# Mutating a minibinder against a Vibrio ASCH domain protein

The target is an ASCH domain-containing protein from Vibrio, possibly one domain of a larger chain. Its binding site combines a loop of small residues, running into a hydrophobic strand, with surrounding arginines and lysines.

Target sequence: MAELVEAPSIDNLPFEVALIVRMPHIGHIVDGLKTWEMRSRSSKSGFAIGLIASKSGTIVGEAYFEKVLDPLTDEEYDSHFEKHRVPNSSNEMKEKYKYPWVLKNVKKYKNPIPYTHPSGAVIWVKMRDSIFGK

The starting minibinder, 93 residues long: MTALQKLFDEVYNELKRRYGDRARVEREFFRDGSVYFRLNSLELQVSPNGELLYSRNGGPFRPYSAQFQKNFQEQLEEMEPDDLADFLEDLAQ

Computed backbone of the complex, before any changes:
Amino acid sequence: MAELVEAPSIDNLPFEVALIVRMPHIGHIVDGLKTWEMRSRSSKSGFAIGLIASKSGTIVGEAYFEKVLDPLTDEEYDSHFEKHRVPNSSNEMKEKYKYPWVLKNVKKYKNPIPYTHPSGAVIWVKMRDSIFGK
Amino acid sequence: MTALQKLFDEVYNELKRRYGDRARVEREFFRDGSVYFRLNSLELQVSPNGELLYSRNGGPFRPYSAQFQKNFQEQLEEMEPDDLADFLEDLAQ
């Protein structure tokens, strides 16, 4: 279950970067319904991250980005609904998004933190580049 | 097609799915690995290494800032088509 917490002070964020996640997946993550954010590519992992709801202008939570698993086979995809929340009938998603980005220690903020989106950032926002991280 | 060209082809398909004829979405892929891409008034020339030049409303092509280029290029291998489509929507307004 995801833990509902007070947002940290912007002077003492427990993460240096935040990941932008689209609806409805961001809601499922911060509500504790999924722990695998399915992506089409691997990433360097093993650090704490903020979680930004896409197009919201806010950081809505945080997690530990533990690891990226090997691409799922169709069988693995179908047997792990509880982790990824992608319906078995969604063949397009299963073909495109095979890499589980494993998130742990997810916390949802009671009051999301506003941030300014840095120029050129697509999915990662460095806190140092945001108004609050300058 | 290079990985960059495949990414932009997927973005093209996604933006066409979202908008159909309600947006002007165009793409062209060149032998050197570069990309031309258009979303409405925004035109992009993307070098094989991910450096972007932009034009608005038929104007001259100009580079984005060094910070923009660094951020965009650093994330390029991790971008998904849906994320890049969202990003381009915001750039094109």
């Amino acid at each position: 279950m995801a833990e509902l917490v007070e947002a940290p002070s912007i002077d003492n964020l427990p993460f240096e970067v935040a990941l932008i996640v689209r609806m409805p997946h961001i809601g499922h993550i911060v509500d504790g319904l999924k722990t695998w954010e399915m992506r089409s590519r691997s990433s360097k992992s093993g650090f704490a991250i903020g979680l930004i709801a896409s197009k919201s202008g806010t950081i809505v939570g945080e997690a530990y980005f533990e690891k990226v698993l090997d691409p799922l086979t169709d069988e693995e995809y179908d047997s792990h609904f509880e982790k990824h929340r992608v319906p078995n009938s969604s063949n397009e998603m299963k073909e495109k998004y095979k890499y589980p980005w494993v998130l742990k220690n997810v916390k949802k903020y009671k009051n999301p933190i506003p941030y300014t989106h840095p120029s050129g950032a697509v999915i990662w926002v460095k806190m140092r580049d945001s108004i609050f991280g300058k | 097609m290079t990985a960059l060209q495949k990414l932009f082809d997927e973005v093209y398909n996604e933006l066409k799915r979202r908008y159909g004829d309600r947006a002007r979405v165009e793409r062209e892929f060149f032998r050197d690995g570069s990309v031309y891409f258009r979303l409405n008034s925004l035109e992009l020339q993307v070098s094989p290494n991910g450096e972007l030049l932009y034009s608005r409303n038929g104007g001259p092509f100009r580079p984005y800032s060094a910070q923009f280029q660094k951020n965009f290029q650093e994330q390029l291998e991790e971008m998904e088509p849906d994320d890049l489509a969202d990003f381009l929507e915001d750039l094109a307004q």

All structures and binding changes here come from computation, and none has been measured.

The binder works mainly through its second and third helices and the loop between them, covering target residues Ser119 to Trp124 and offering carboxylates to target Arg22, Arg39, Lys55 and Lys126. Each mutant is made from the best binder so far, the incumbent, and compared with it.

## Ser65 to Asn

Binder Ser65 sits in a loop and only grazes target Ser119. The mutation has a neutral influence on predicted binding, and the starting design stays. Asparagine makes the same glancing contact, so the position is probably too peripheral to matter much.

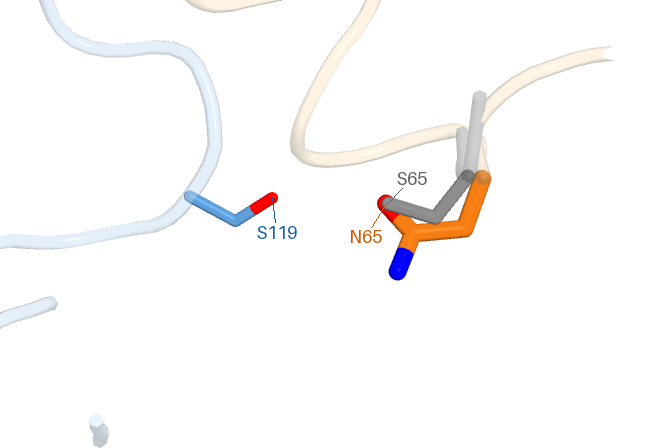
Ser65 to Asn beside target Ser119, with the old side chain gray, the new one orange and target residues blue. Only one of the repeated predictions is pictured each time, with dashes for its possible hydrogen bonds; the text follows the consensus of the predictions, so the two can differ.

## Asn71 to Asp

In the second helix, Asn71 hydrogen-bonds to the backbone of target Ser119 and rests on target Gly120. With aspartate, predicted affinity falls sharply. The hydrogen bond is gone and the carboxylate lies near target Asp129, so a lost donor and charge repulsion probably both contribute.

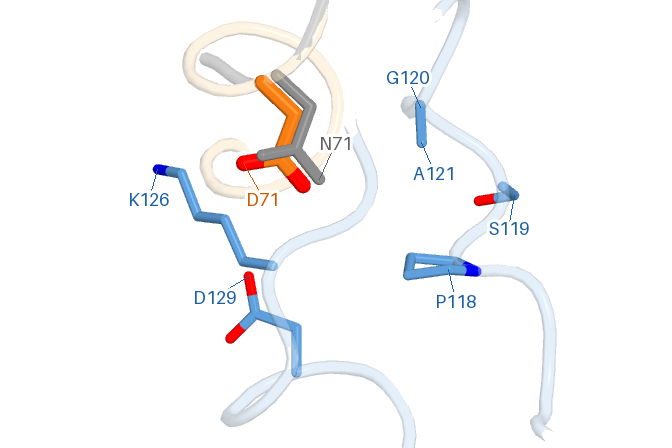
Asn71 to Asp, with target Ser119, Gly120 and Asp129.

## Phe68 to Leu

Phe68, in the same helix, lies against target Ser119 and Gly120. With leucine installed, the binder is predicted to be far inferior. Leucine touches both residues, but salt bridges to target Arg39 and Lys55 are lost elsewhere. The phenyl ring's exact shape may help seat the whole binder.

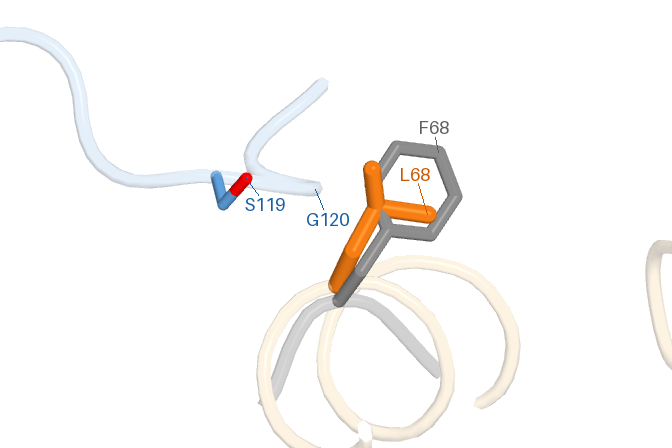
Phe68 to Leu against target Ser119 and Gly120.

## Asp83 to Val

Asp83, in the third helix, pairs with target Arg39 and touches target Ile123. In a word, the prediction is worse. Valine contacts target Arg22, Val122 and Ile123, but the salt bridge goes, as does binder Met79's backbone bond to target Arg41. So small a side chain probably buries too little to compensate.

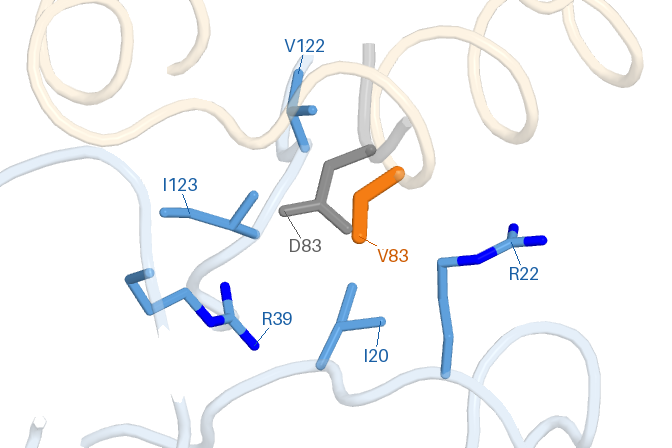
Asp83 to Val among target Arg22, Arg39, Val122 and Ile123.

## Gln75 to Phe

From the second helix, Gln75 hydrogen-bonds to the target backbone at Val122, Ile123 and Trp124, and packs against target Ala121 and Trp124. The phenylalanine form is modelled to grip about as tightly, and is not kept. Its ring meets target Trp124 and Lys126, while binder Glu14 gains a salt bridge to target Lys96. These gains may offset the lost hydrogen bonds.

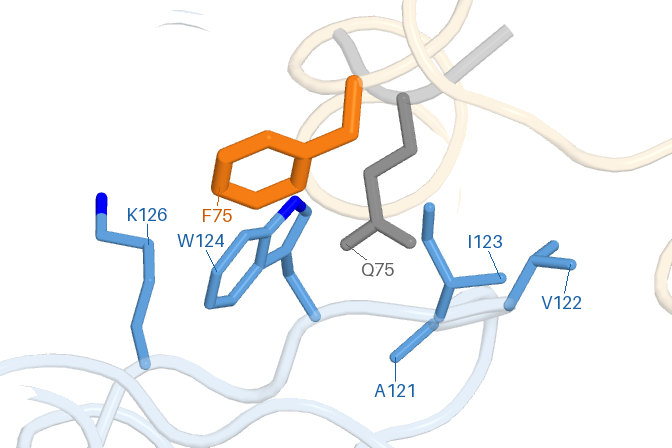
Gln75 to Phe beside target Ala121 through Trp124 and Lys126.

## Glu77 to Arg

Late in the second helix, Glu77 uses its backbone to hydrogen-bond with target Arg41. Given arginine, expected binding is essentially unaltered, and the incumbent stays. The bond survives charge reversal, presumably because the side chain takes no part in it.

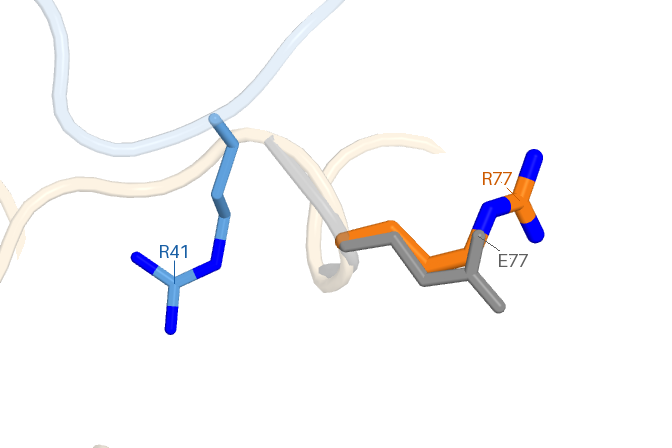
Glu77 to Arg next to target Arg41.

## Phe87 to Ser and Asp90 to Trp

In the third helix, Phe87 covers target Gly120, Ala121 and Val122, and Asp90 pairs with target Lys55. Together the mutations are predicted to disfavor binding. Serine hardly reaches the patch, tryptophan finds no stable partner, and binder Glu80 loses its salt bridge to target Arg39. Lost packing and lost charge pairing could each be responsible.

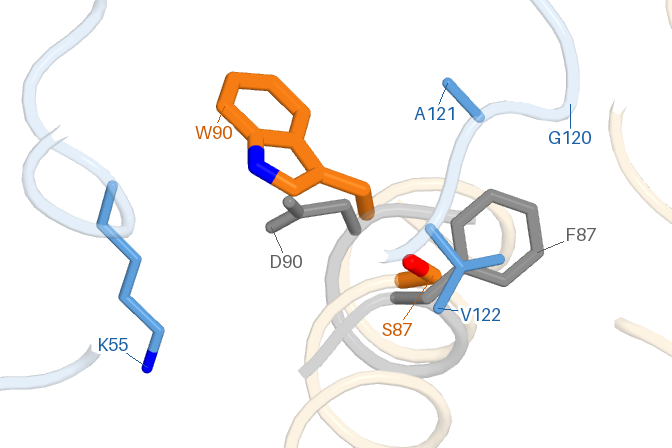
Phe87 to Ser and Asp90 to Trp, with target Lys55 and Gly120 through Val122.

## Lys70 to Leu and Gln75 to Met

Lys70, in the second helix, sits near the like charge of target Lys126, while Gln75 bonds to the target backbone from Val122 to Trp124. With both changed, computed affinity drops steeply. No reliable bound arrangement emerges, so contacts cannot explain the result. Since phenylalanine is tolerated at 75, losing those hydrogen bonds seems an insufficient reason.

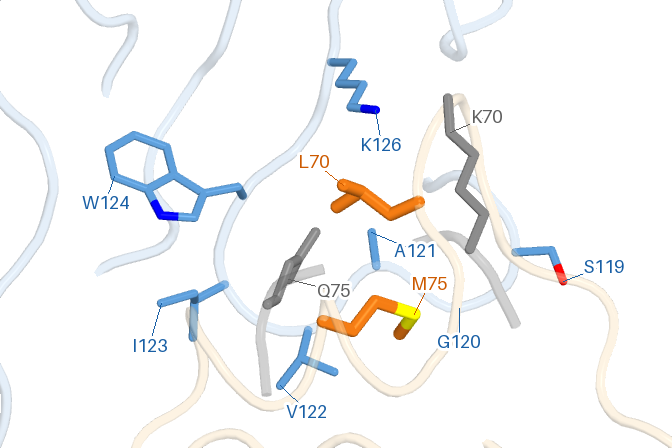
Lys70 to Leu and Gln75 to Met laid onto the incumbent's pose, with target Ser119 through Trp124 and Lys126.

## Met79 to Ser

Met79, in the connecting loop, touches target Val122 and makes a backbone hydrogen bond to target Arg41. Serine gives a roughly equivalent binder in the prediction and is not adopted. It only brushes target Val122 and Ile123, but gains elsewhere, including a salt bridge from binder Asp82 to target Arg22, may compensate.

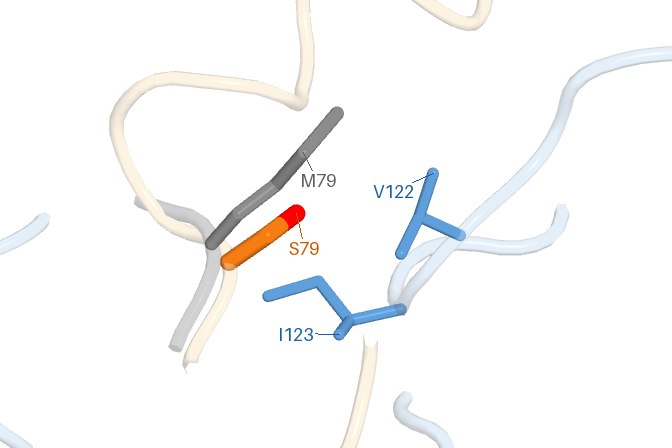
Met79 to Ser near target Val122 and Ile123.

## Met79 to Asp and Phe87 to Asp

Both binder residues contact target Val122, with Phe87 also covering target Gly120 and Ala121. The computed verdict is much worse, and the binder cannot be placed with confidence. Carboxylates are costly to bury against nonpolar surface, a plausible cause, although their separate effects are unknown.

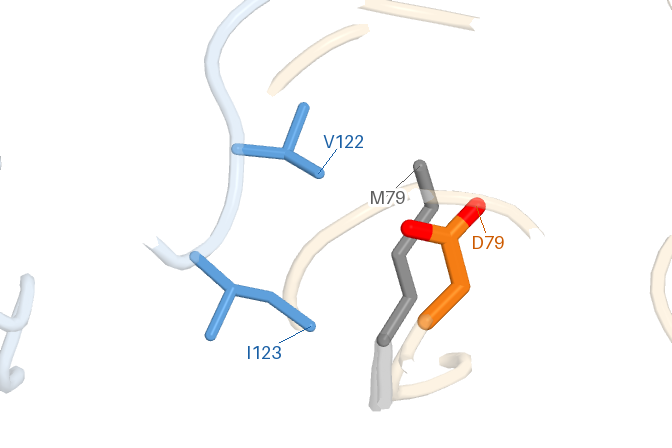
Met79 to Asp, one mutation of the pair, with target Val122 and Ile123.

## Asp83 to Trp

Asp83 still pairs with target Arg39 and touches target Ile123. The tryptophan form is predicted to hold about as tightly, leaving the incumbent in place. The indole spreads over target Ile20, Arg22 and Ile123. Unlike valine, it may bury enough surface to repay the missing salt bridge.

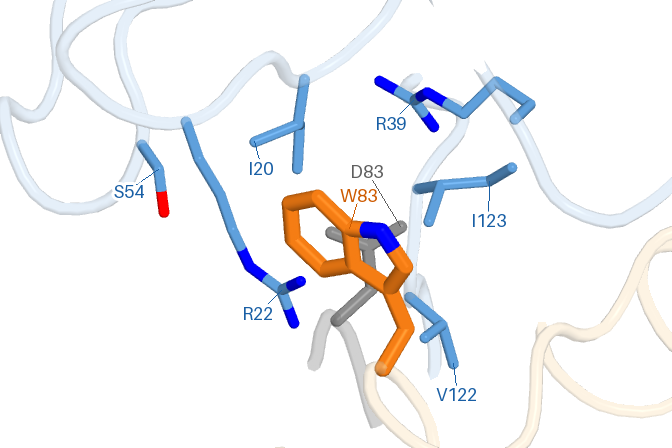
Asp83 to Trp among target Ile20, Arg22, Arg39 and Ile123.

## Asp82 to Glu

Early in the third helix, Asp82 leans on target Arg22 and hydrogen-bonds to target Tyr97. Given glutamate, expected binding improves, and this mutant becomes the incumbent. Both contacts persist, and the longer side chain reaches target Lys96 for a salt bridge. That reach probably helps, though the neighboring loop also adjusts: binder Glu80 gains contact with target Ser40 and loses its bridge to target Arg39.

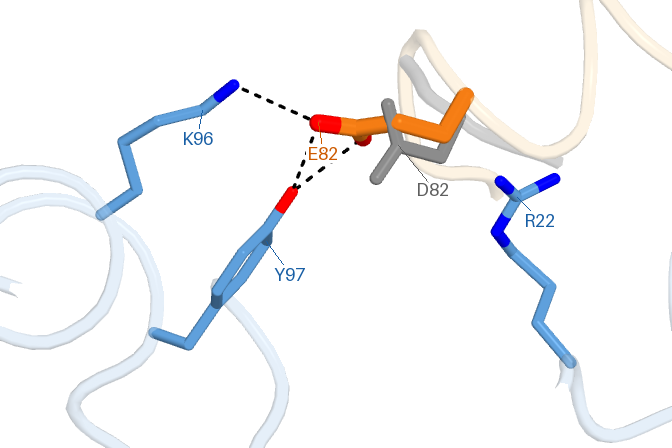
Asp82 to Glu with target Arg22, Lys96 and Tyr97.

## Leu76 to Arg and Phe87 to Leu

Leu76, in the second helix, skims target Arg41, while Phe87 lies over target Gly120 through Val122. This pair strongly disfavors predicted binding. Arginine makes no lasting contact, leucine scarcely reaches the patch, and binder Phe72 loses its backbone bond to target Gly120 and its packing on target Val122. I suspect the missing ring, but neither mutation is tested alone.

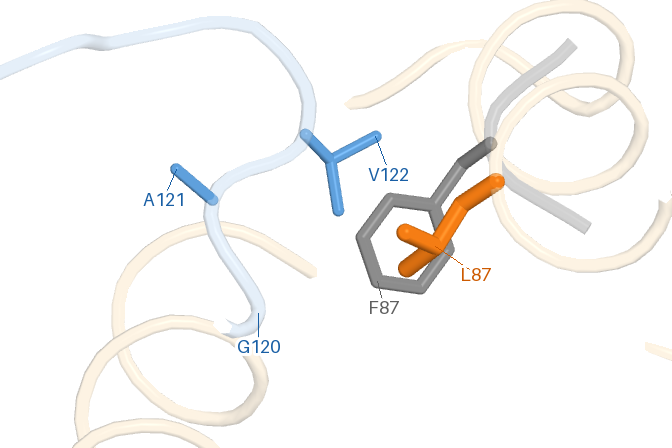
Phe87 to Leu, one mutation of the pair, with target Gly120, Ala121 and Val122.

## Phe68 to Tyr

Phe68 rests on target Ser119 and Gly120. On adding a hydroxyl, affinity is expected to decrease greatly. Tyrosine keeps both contacts, while target Arg22 switches its salt bridge from binder Asp86 to Asp83. These contacts do not explain so large a loss, though together with leucine the result suggests an exacting fit.

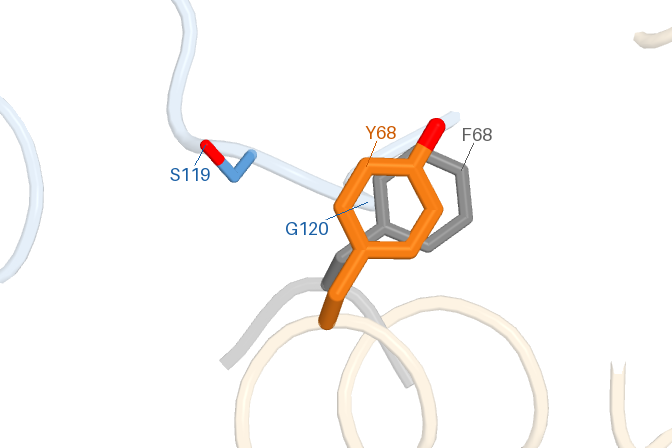
Phe68 to Tyr against target Ser119 and Gly120.

## Gln75 to Asp

Gln75 touches target Ala121 and Trp124 and bonds to the target backbone from Val122 to Trp124. With aspartate installed, the binder is predicted to be superior, and it becomes the incumbent, retaining Glu82. Aspartate bonds to the same stretch and packs along it, and binder Glu80 regains its bridge to target Arg39. A short carboxylate is probably well suited to accepting hydrogen bonds from these backbone amides.

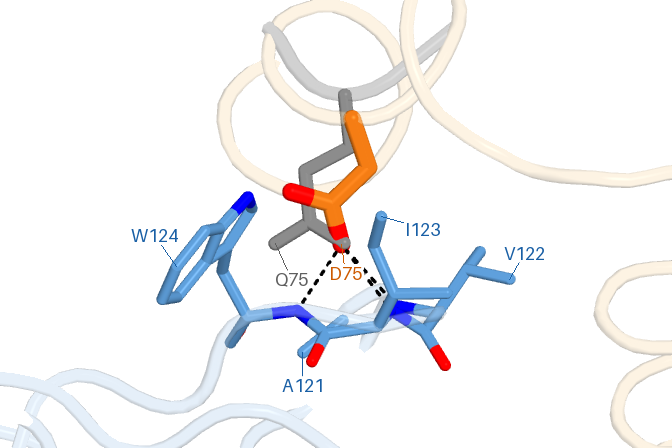
Gln75 to Asp along target Ala121 through Trp124.

## Glu77 to Pro

Glu77 contacts target Arg41 through its backbone. The prediction is best summed up as neutral, and glutamate stays. Proline keeps the hydrogen bond despite having no amide hydrogen, suggesting that the carbonyl does the work here.

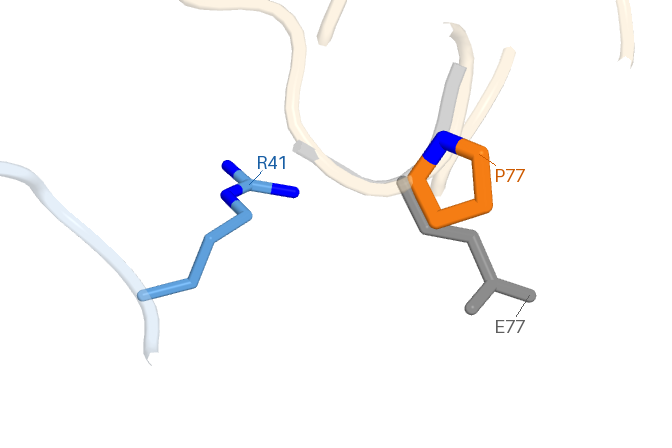
Glu77 to Pro next to target Arg41.

## Glu78 to Gln and Asp83 to Glu

Glu78 ends the second helix and hydrogen-bonds to target Ser43 and Trp124, while Asp83 contacts target Arg39 and Ile123. The double mutant is modelled to grip more tightly, and both mutations are carried forward. Gln78 keeps those hydrogen bonds, adds a backbone bond to target Arg39 and packs against target Trp101. Glu83 keeps aspartate's partners. The new contacts are at 78, but extra reach at 83 could matter too, so the credit cannot be divided.

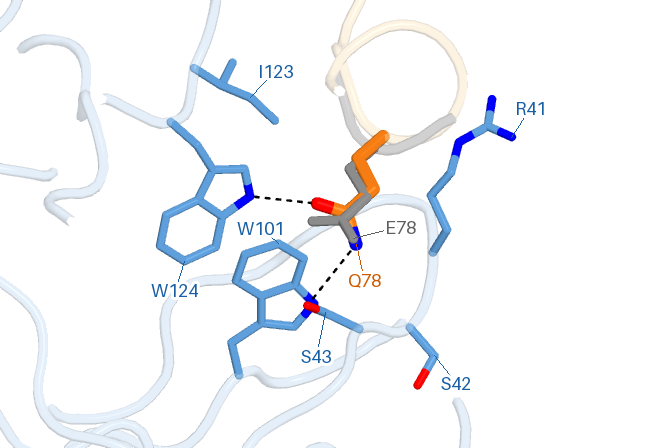
Glu78 to Gln, one mutation of the pair, with target Ser43, Trp101 and Trp124.

## Glu80 to Arg and Glu83 to Met

Both glutamates pair with target Arg39. Glu80, in the loop, also contacts target Ser40 and Tyr97, and Glu83 touches target Ile123. Given these mutations, expected binding is diminished. Arg80 finds target Glu37 but sits near the positive target Arg39, while Met83 packs against target Ile20, Arg22, Val122 and Ile123. Stripping target Arg39 of its acidic partners probably outweighs the gains.

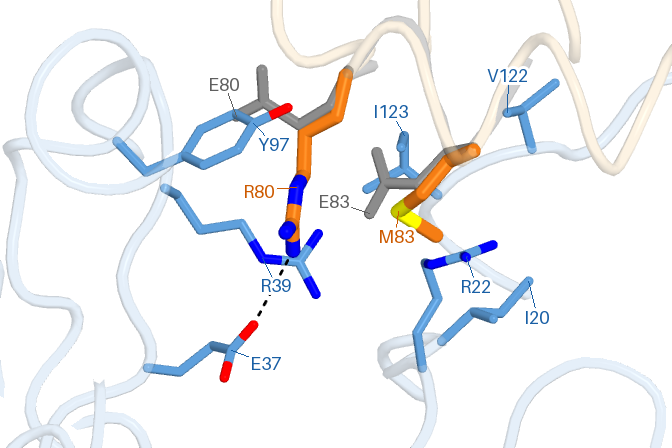
Glu80 to Arg and Glu83 to Met, with target Ile20, Glu37, Arg39, Tyr97 and Ile123.

## Glu74 to Asp and Gln78 to Arg

In the second helix, Glu74 pairs with target Lys126, and Gln78 engages target Arg39, Ser43, Trp101 and Trp124. The combination is predicted to disfavor binding heavily and is dropped. Asp74 keeps its salt bridge, whereas Arg78 retains only the backbone bond to target Arg39. The lost contacts at 78 are the likelier cause, though the pair cannot establish that.

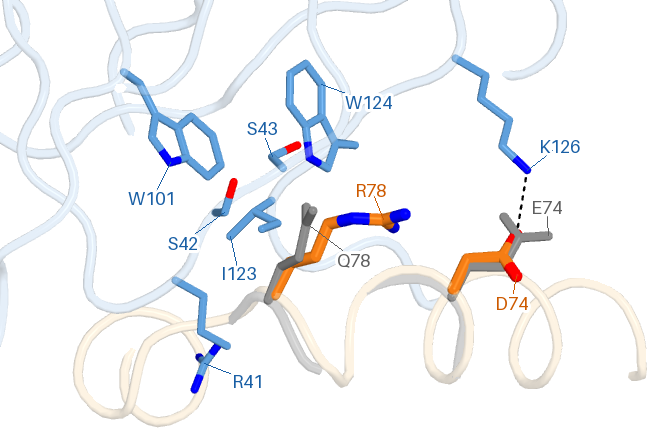
Glu74 to Asp and Gln78 to Arg, with target Ser43, Trp101, Trp124 and Lys126.

## The final design

The best design carries Gln75 to Asp, Glu78 to Gln, Asp82 to Glu and Asp83 to Glu. It is predicted to bind far better than the start, with a confidently modelled interface.

Final sequence: MTALQKLFDEVYNELKRRYGDRARVEREFFRDGSVYFRLNSLELQVSPNGELLYSRNGGPFRPYSAQFQKNFQEDLEQMEPEELADFLEDLAQ

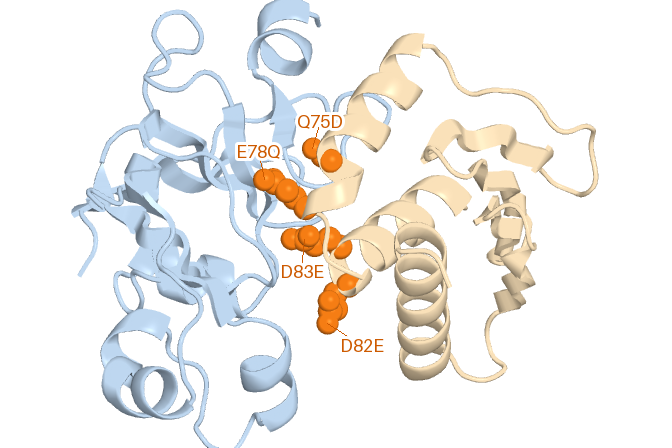
The final complex, with the target pale blue, the binder pale orange and side chains that differ from the start as orange spheres.

## What this target wants from a binder

The predictions favor a close fit around target Ser119 through Trp124. On the binder, that means phenylalanine at 68, where leucine and tyrosine both fare badly, asparagine over aspartate at 71, and aspartate at 75 facing the target backbone. Binder Phe72 and Phe87 also cover this stretch, although 72 is never mutated and 87 changes only in pairs.

Around that core, the predictions favor glutamine at binder position 78, together with glutamate at 83, and acids facing the target's basic residues: 80 and 83 toward target Arg39, 74 toward target Lys126, 86 toward target Arg22, and 89 and 90 toward target Lys55. Most of these pairings are inferred from contacts and not tested singly. Glutamate is preferred at binder 82, beside target Arg22 and Tyr97, though its bridge to target Lys96 is absent from the final model.

Binder positions 65, 77 and 79 tolerate the single mutations tried, and a large aromatic can roughly break even at 75 or 83. The predictions argue against shrinking or charging Phe87, putting valine at 83, placing an acid near target Asp129, or leaving target Arg39 without an acidic partner.